Designing a minibinder against BLOC-1 subunit 1

The target is biogenesis of lysosome-related organelles complex 1 subunit 1: MLSRLLREHQAKQNERKELQEKRRREAITAATCLTEALVDHLNVGVAQAYMNQRKLDHEVKTLQVQAAQFAKQTGQWIGMVENFNQALKEIGDVENWARSIELDMRTIATALEYVYKGQLQSASS

The starting binder has 63 residues: DDSIMEQMFKALVDSTVELVEREGWSERQREEAYRLLVDLAKQMSDDPEEIREMIRYAKERLL

Computed backbone of the complex, before any changes:
């Protein structure tokens, strides 16, 4: 009678140990799968961030070249407008000094606005 | 459809017209300003179609 109760107790204890070890292995397997998925997700994110950084760098360099070309063209345009304003003044209106400066400023502002908008559109394509 | 050159030129024409009207320039003074704008259009562009549109606009607004 006592011997049978000890065997039943040991059998039940062994069942608990086996079940506990199974759950532990299942937990380790799940943690391993989760870790591998997180590492794969992080690697994709890092690769994506790197590709985005390089694309942005190319766009910045393109804009820098375009800005330099625009600055040169703007200098030529300002010179032509200044000559035009001088000739307008000679047509016969001395009172127009302040307006000639205003005309130059409006023309420069308009040109810069158009080129700025044009460069933003070029960058997006 | 307007190029950057056309838009700059048209802005300059509009500013010139404002000056001409405010100061009450004569028809002769307007004609002289028009000729200056024609010369300027030829300096700003090598494209005959651009130059033609710029001249058309200057003539319409100033004369």
């Amino acid at each position: 009678m006592l011997s049978r109760l000890l065997r039943e107790h040991q059998a039940k204890q062994n069942e608990r140990k086996e079940l506990q070890e199974k759950r532990r292995r299942e937990a380790i397997t799940a943690a391993t799968c989760l870790t591998e998925a997180l590492v794969d997700h992080l690697n994709v994110g890092v690769a994506q961030a790197y590709m985005n950084q390089r694309k942005l760098d190319h766009e910045v360099k393109t804009l820098q070249v375009q800005a330099a070309q625009f600055a040169k063209q703007t200098g030529q345009w300002i010179g032509m407008v200044e000559n035009f304003n001088q000739a307008l003044k000679e047509i016969g209106d001395v009172e127009n000094w302040a307006r000639s400066i205003e005309l130059d400023m409006r023309t420069i502002a308009t040109a810069l606005e158009y080129v700025y908008k044009g460069q933003l559109q070029s960058a997006s394509s | 459809d307007d190029s950057i050159m056309e838009q700059m030129f048209k802005a300059l024409v509009d500013s010139t017209v404002e000056l001409v009207e405010r100061e009450g320039w004569s028809e002769r003074q307007r004609e002289e300003a028009y000729r200056l704008l024609v010369d300027l259009a030829k300096q700003m562009s090598d494209d005959p179609e651009e130059i033609r549109e710029m001249i058309r606009y200057a003539k319409e607004r100033l004369l």

The starting site is a hydrophobic helical face formed by target Trp77, Met80, Val81, Phe84, Ala87, Leu88 and Ile91. The binder covers it with its first two helices and the loop between them. All structures and binding effects here are computed, and would need confirming by experiment. Each design modifies the baseline, meaning the best design so far, and its changes carry forward only if it beats that baseline. Residues belong to the binder unless identified as the target's.

With E23Y and Q43F, predicted affinity is lower than at the start. Glu23 in helix 1 has no steady partner, while Gln43 in helix 2 rests on target Met80. The aromatic replacements cannot be placed reliably, so the cause is unclear.

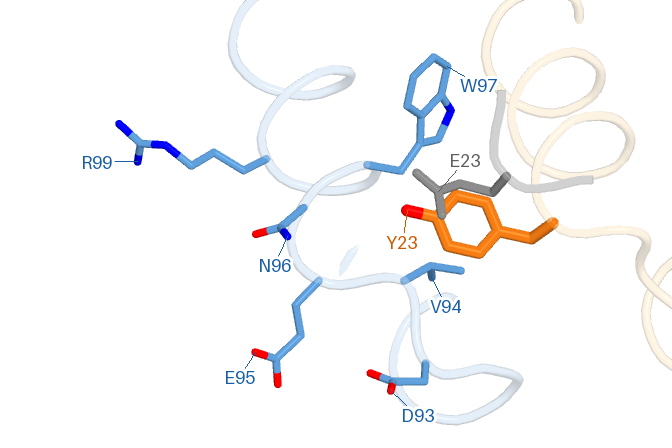
E23Y near target Val94 and Trp97, with the old side chain gray, the new one orange and target residues blue. In every panel, a dashed line is a polar contact in that particular model; some don't hold up in repeat predictions, and the text doesn't count them.

Combining I4E, R22D, L36I and L37M reduces predicted binding. In the baseline, helix 2 sets Leu36 against target Phe84, Ala87, Leu88 and Ile91, and Leu37 against Phe84. No dependable pose emerges, but reshaping both leucines may spoil that fit even though the replacements are hydrophobic.

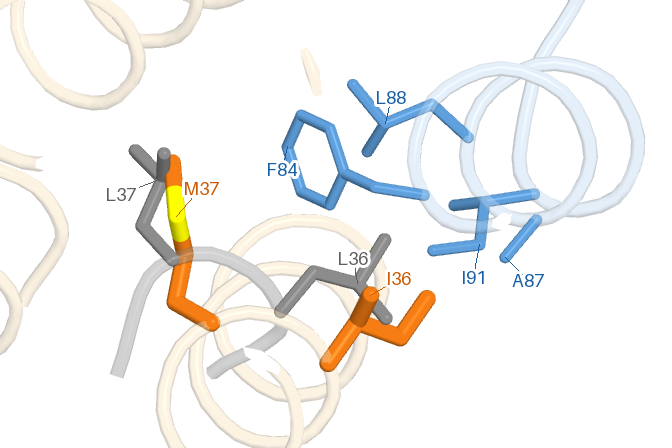
L36I and L37M beside target Phe84, Ala87, Leu88 and Ile91.

For Q7E, S15A, E23N and Q43E, predicted affinity is much lower. Only Gln43 has a steady baseline contact, and a charge there may suit the nonpolar target Met80 poorly. With the new pose uncertain, the helix 1 changes cannot be ruled out.

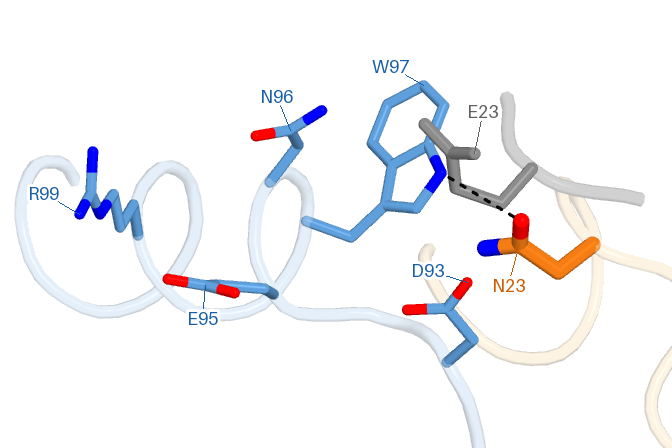
E23N near target Asp93, Asn96 and Trp97.

The design carrying I4R, A11Y, L36D and L40D has greatly reduced predicted binding and no reliable pose. The two leucines normally cover the target face from Met80 to Ile91. Burying aspartates there would strip water from their charges without supplying partners, a likely contributor to the loss.

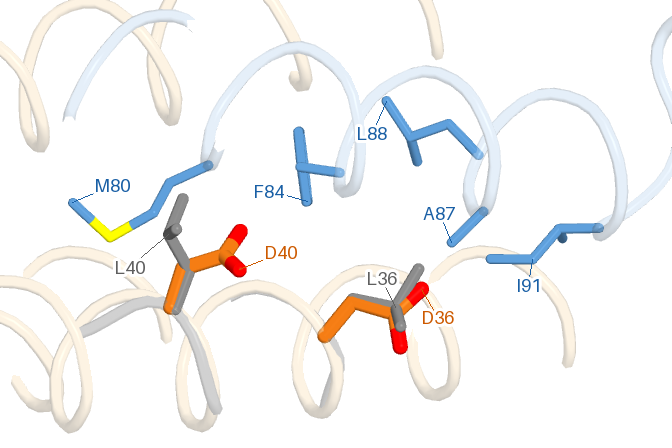
L36D and L40D overlaid on the baseline pose, with target Met80, Phe84 and Leu88.

L12V, T16I, R22Y and W25H together lower predicted affinity sharply. Baseline Leu12 meets target Val81 and Phe84, while Thr16 and the loop's Trp25 meet target Leu88. The variant's placement is unresolved, but a shorter valine and a smaller, more polar histidine could leave this surface poorly covered.

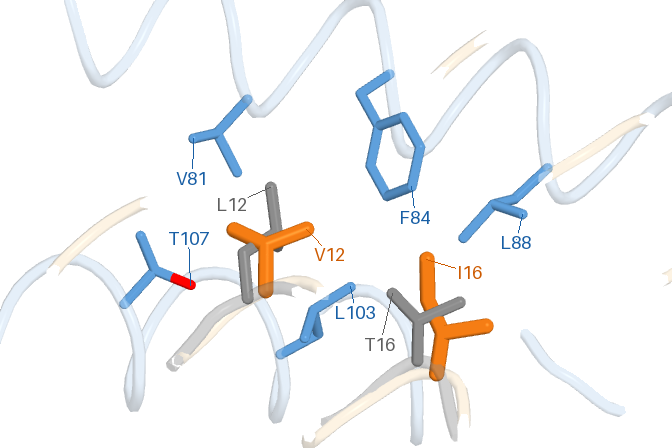
L12V and T16I overlaid on the baseline pose, with target Val81, Phe84 and Leu88.

With M8F and E32R, predicted binding is improved, and this design becomes the baseline. Met8 in helix 1 touches only target Trp77, whereas Phe8 also reaches target Ile78, Val81, Met105, Ala109 and Leu112, bridging two helices with its ring. Ile4 picks up target Leu112 and Tyr116, and Glu23 reaches target Val94, though Met44 leaves target Met80. Arg32 in helix 2 leans on target Ile91 just as glutamate does. The contacts point toward Phe8, but the two changes are not tested separately.

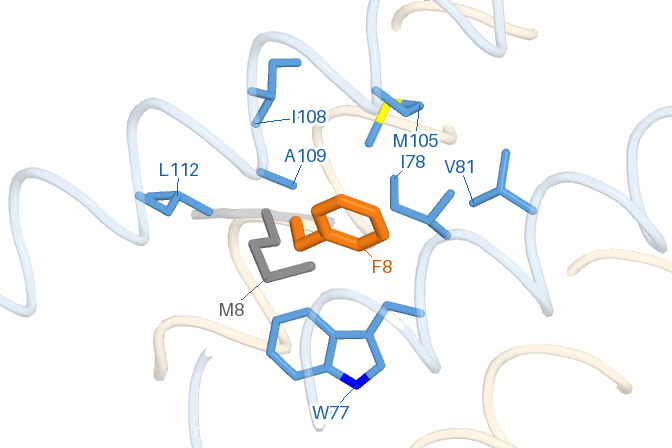
M8F among target Trp77, Val81, Met105 and Leu112.

Pairing F8M with W25F gives lower predicted affinity than the new baseline. Met8 retains only target Trp77, and Ile4 loses target Trp77, Leu112 and Tyr116. In the loop, Phe25 keeps target Gly92 but gives up target Leu88 and Ile91. Thinner packing at either end could be responsible.

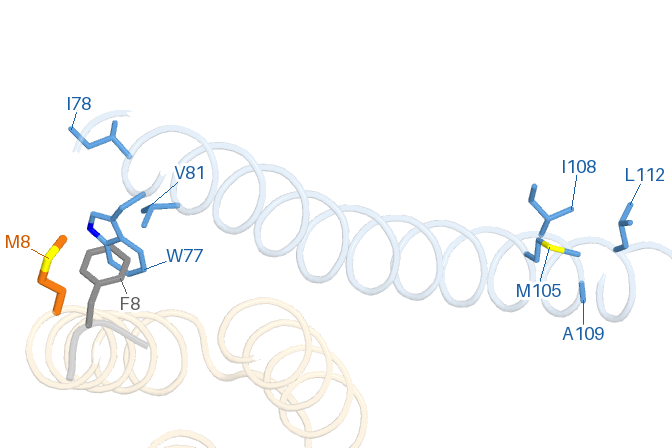
F8M among target Trp77, Val81, Met105 and Leu112.

After F8Q and L12I, predicted binding is reduced. Gln8 hydrogen bonds to target Trp77 but abandons the ring's other partners. One turn along, Ile12 keeps target Phe84 and loses target Val81 and Met105. The new hydrogen bond apparently cannot make up for the missing hydrophobic packing.

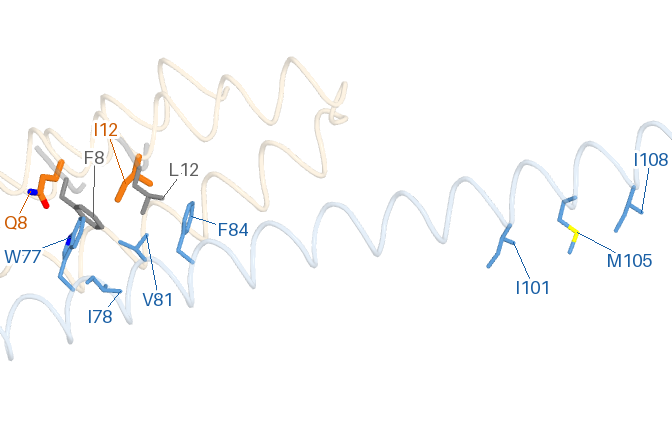
F8Q and L12I with target Trp77, Val81, Phe84 and Met105.

I4S, L12Y, T16L and Q29Y yield much lower predicted affinity, with no trustworthy pose. Serine probably cannot replace Ile4 against target Phe70, Trp77, Leu112 and Tyr116, and tyrosine may crowd position 12. Changing Gln29 in helix 2 also removes a side chain that hydrogen bonds to the backbone of target Ile91.

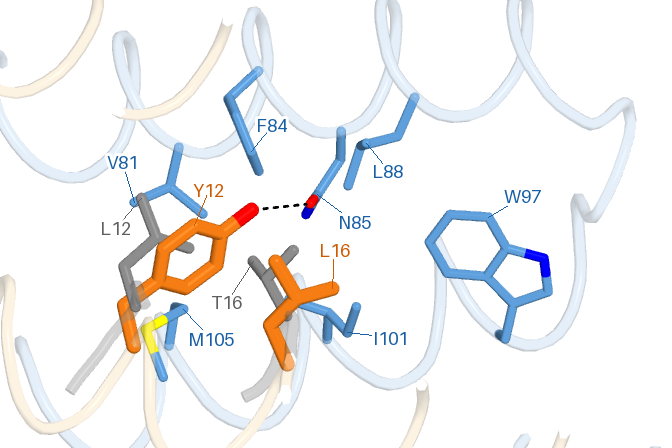
L12Y and T16L with target Val81, Phe84, Leu88 and Met105.

With S15K, L19V, R22Q and L40Y, predicted affinity is much higher, and all four changes enter the baseline. Where Leu40 touches only target Met80, Tyr40 covers target Met80, Val81 and Phe84 and hydrogen bonds to the backbone of target Trp77. Tyrosine seems suited here because it offers both a ring and a hydroxyl.

In helix 1, Ser15 only grazes target Asp104, while the longer, positive Lys15 forms a salt bridge with it. Val19 keeps target Trp97 but loses target Ile101, and Gln22 settles against that tryptophan, which Arg22 hardly reaches. No single change can claim the gain.

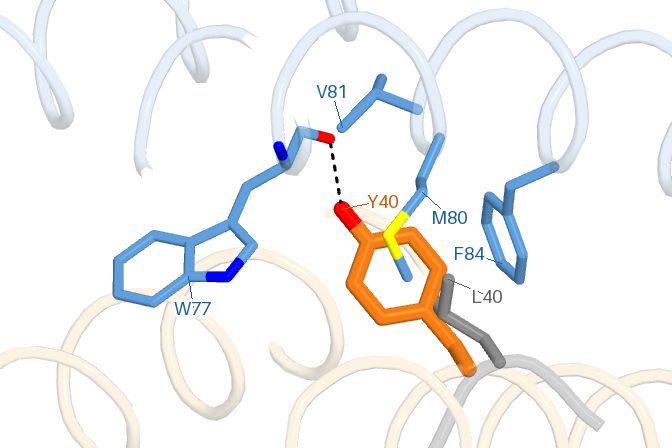
L40Y beside target Trp77, Met80, Val81 and Phe84.

Making F8M, V19L, R32A and Y40L reduces predicted binding greatly. The complex cannot be modelled with confidence, but losing both the Phe8 and Tyr40 rings around target Trp77 and Val81 is a plausible cause. Alanine also offers less than Arg32 for contact with target Ile91.

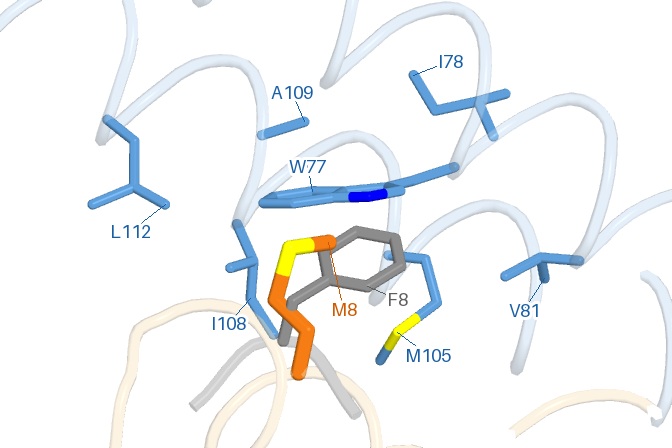
F8M with target Trp77, Met105, Ala109 and Leu112.

For Q7E, F8Q, K15A and Y40M, predicted affinity is far lower. Glu7 loses target Leu112, Gln8 keeps only target Trp77 and Leu112, and Ala15 cannot form the salt bridge. Met40 lies against target Trp77, Met80 and Val81, but lacks the hydrogen bond and the contact with target Phe84. These losses probably add up.

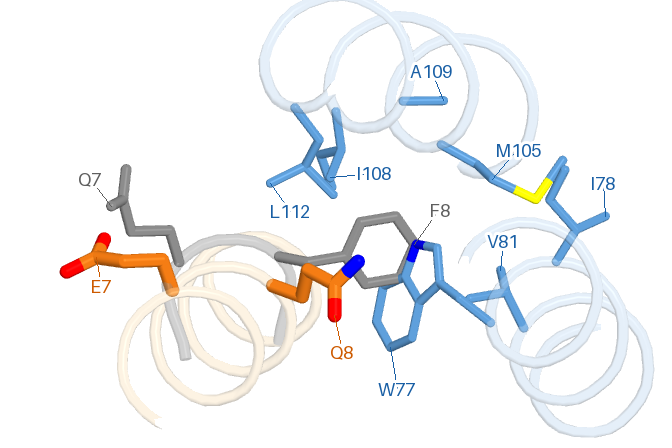
F8Q and Q7E near target Trp77, Met105 and Leu112.

E23V with L36F leaves predicted binding much reduced and the pose uncertain. Valine cannot reproduce the hydrogen bond from Glu23 to target Trp97. Phenylalanine may also be too bulky for the space Leu36 fills among target Phe84, Ala87, Leu88 and Ile91.

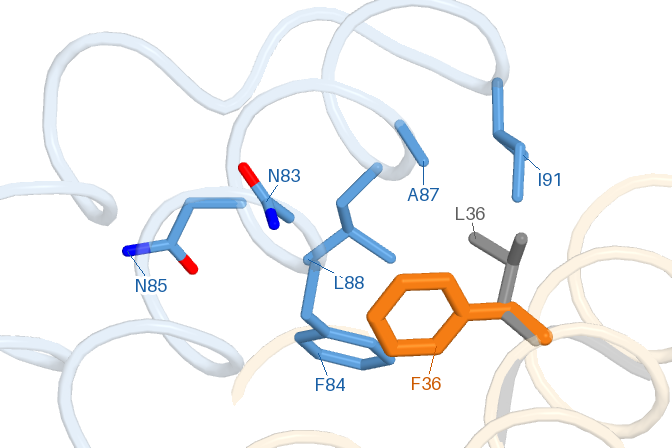
L36F overlaid on the baseline pose, with target Phe84, Ala87, Leu88 and Ile91.

Introducing A11P and L37E lowers predicted affinity steeply. Baseline Ala11 sits against target Met105 and Ile108, and Leu37 against target Phe84. There is no reliable new pose to inspect, but proline tends to break helices, and glutamate would put a charge beside a hydrophobic ring.

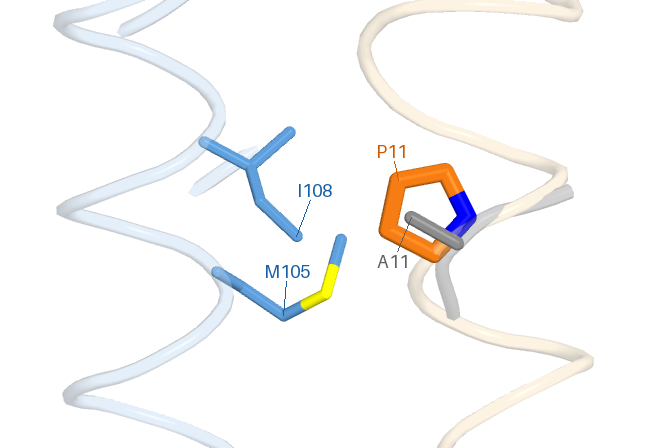
A11P overlaid on the baseline pose, with target Met105 and Ile108.

With K15I and Y40L, predicted binding is strongly reduced. Ile15 trades the salt bridge for contact with target Ile101, while Leu40 keeps only target Met80 and makes no hydrogen bond. Since Val19 and Gln22 remain, this suggests that Lys15, Tyr40 or both account for much of the earlier gain.

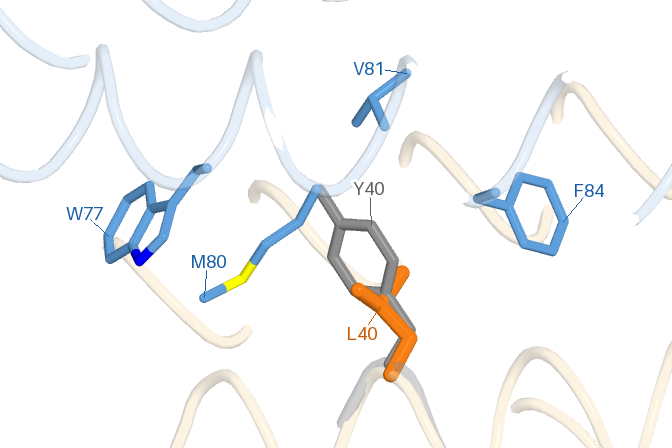
Y40L beside target Trp77, Met80, Val81 and Phe84.

The combination of I4V, Q22W, W25E and R32Y has much lower predicted affinity and no settled placement. Baseline Trp25 covers target Leu88, Ile91, Gly92 and Val94, a nonpolar patch that probably suits glutamate badly. Valine may also fall short of the reach Ile4 has to target Phe70, Leu112 and Tyr116.

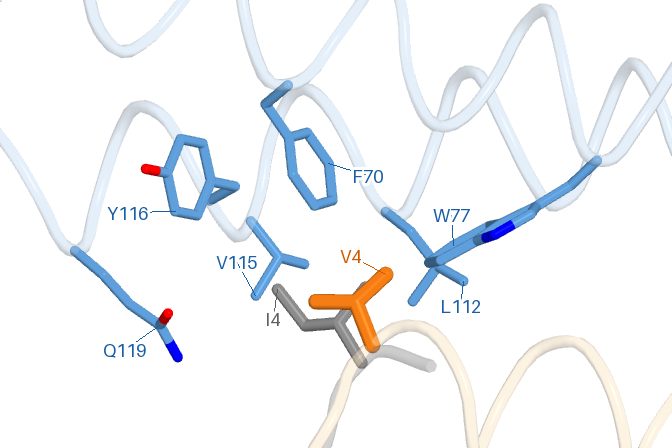
I4V overlaid on the baseline pose, with target Phe70, Leu112 and Tyr116.

A11W plus W25L reduces predicted binding by a wide margin. Tryptophan may not fit where the small Ala11 faces target Met105 and Ile108, and leucine offers less surface than Trp25. Without a dependable pose, both explanations remain tentative.

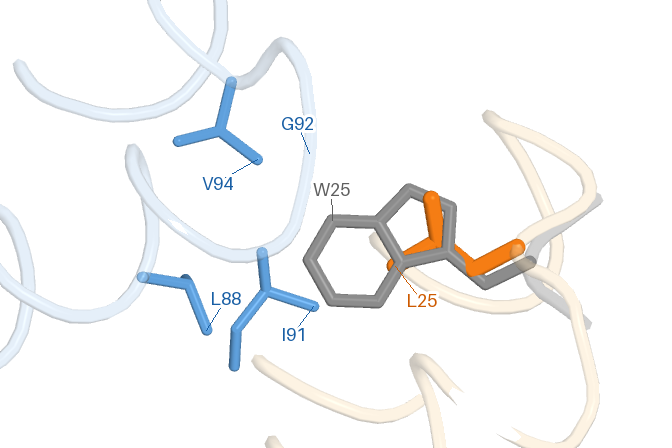
W25L overlaid on the baseline pose, with target Leu88, Ile91, Gly92 and Val94.

The best design overall carries M8F, S15K, L19V, R22Q, E32R and L40Y. It has a confidently modelled interface and much higher predicted affinity than the start: DDSIMEQFFKALVDKTVEVVEQEGWSERQRERAYRLLVDYAKQMSDDPEEIREMIRYAKERLL

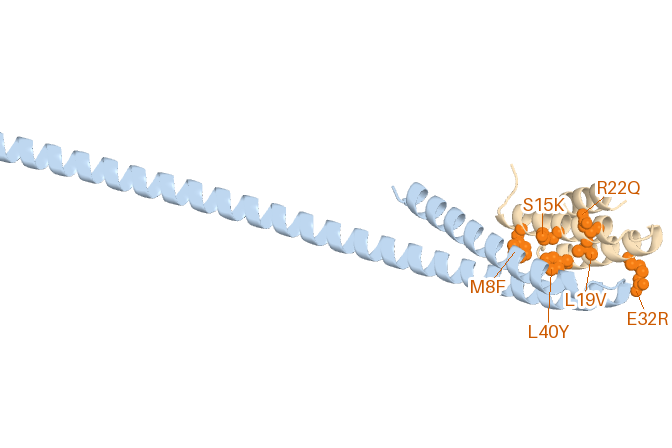
The final complex, with the target pale blue, the binder pale orange and side chains that differ from the start as orange spheres.

For this target, the predictions favor broad hydrophobic coverage supported by a few well-placed polar contacts. Phenylalanine at binder position 8 spans the target helices bearing Trp77 and Met105, tyrosine at 40 combines packing with a backbone hydrogen bond, and lysine at 15 pairs with target Asp104. Around them, the favored design keeps aliphatic Ile4, Leu12, Leu36 and Leu37, a small Ala11, a large Trp25 in the loop, and hydrogen bonds from Glu23 and Gln29.

Because the changes come in groups, these individual preferences are inferences. The predictions disfavor designs that remove the rings at 8 or 40, shrink Trp25, put acids at 36, 37 or 40, add bulk at 11, 12 or 36, or place proline in helix 1.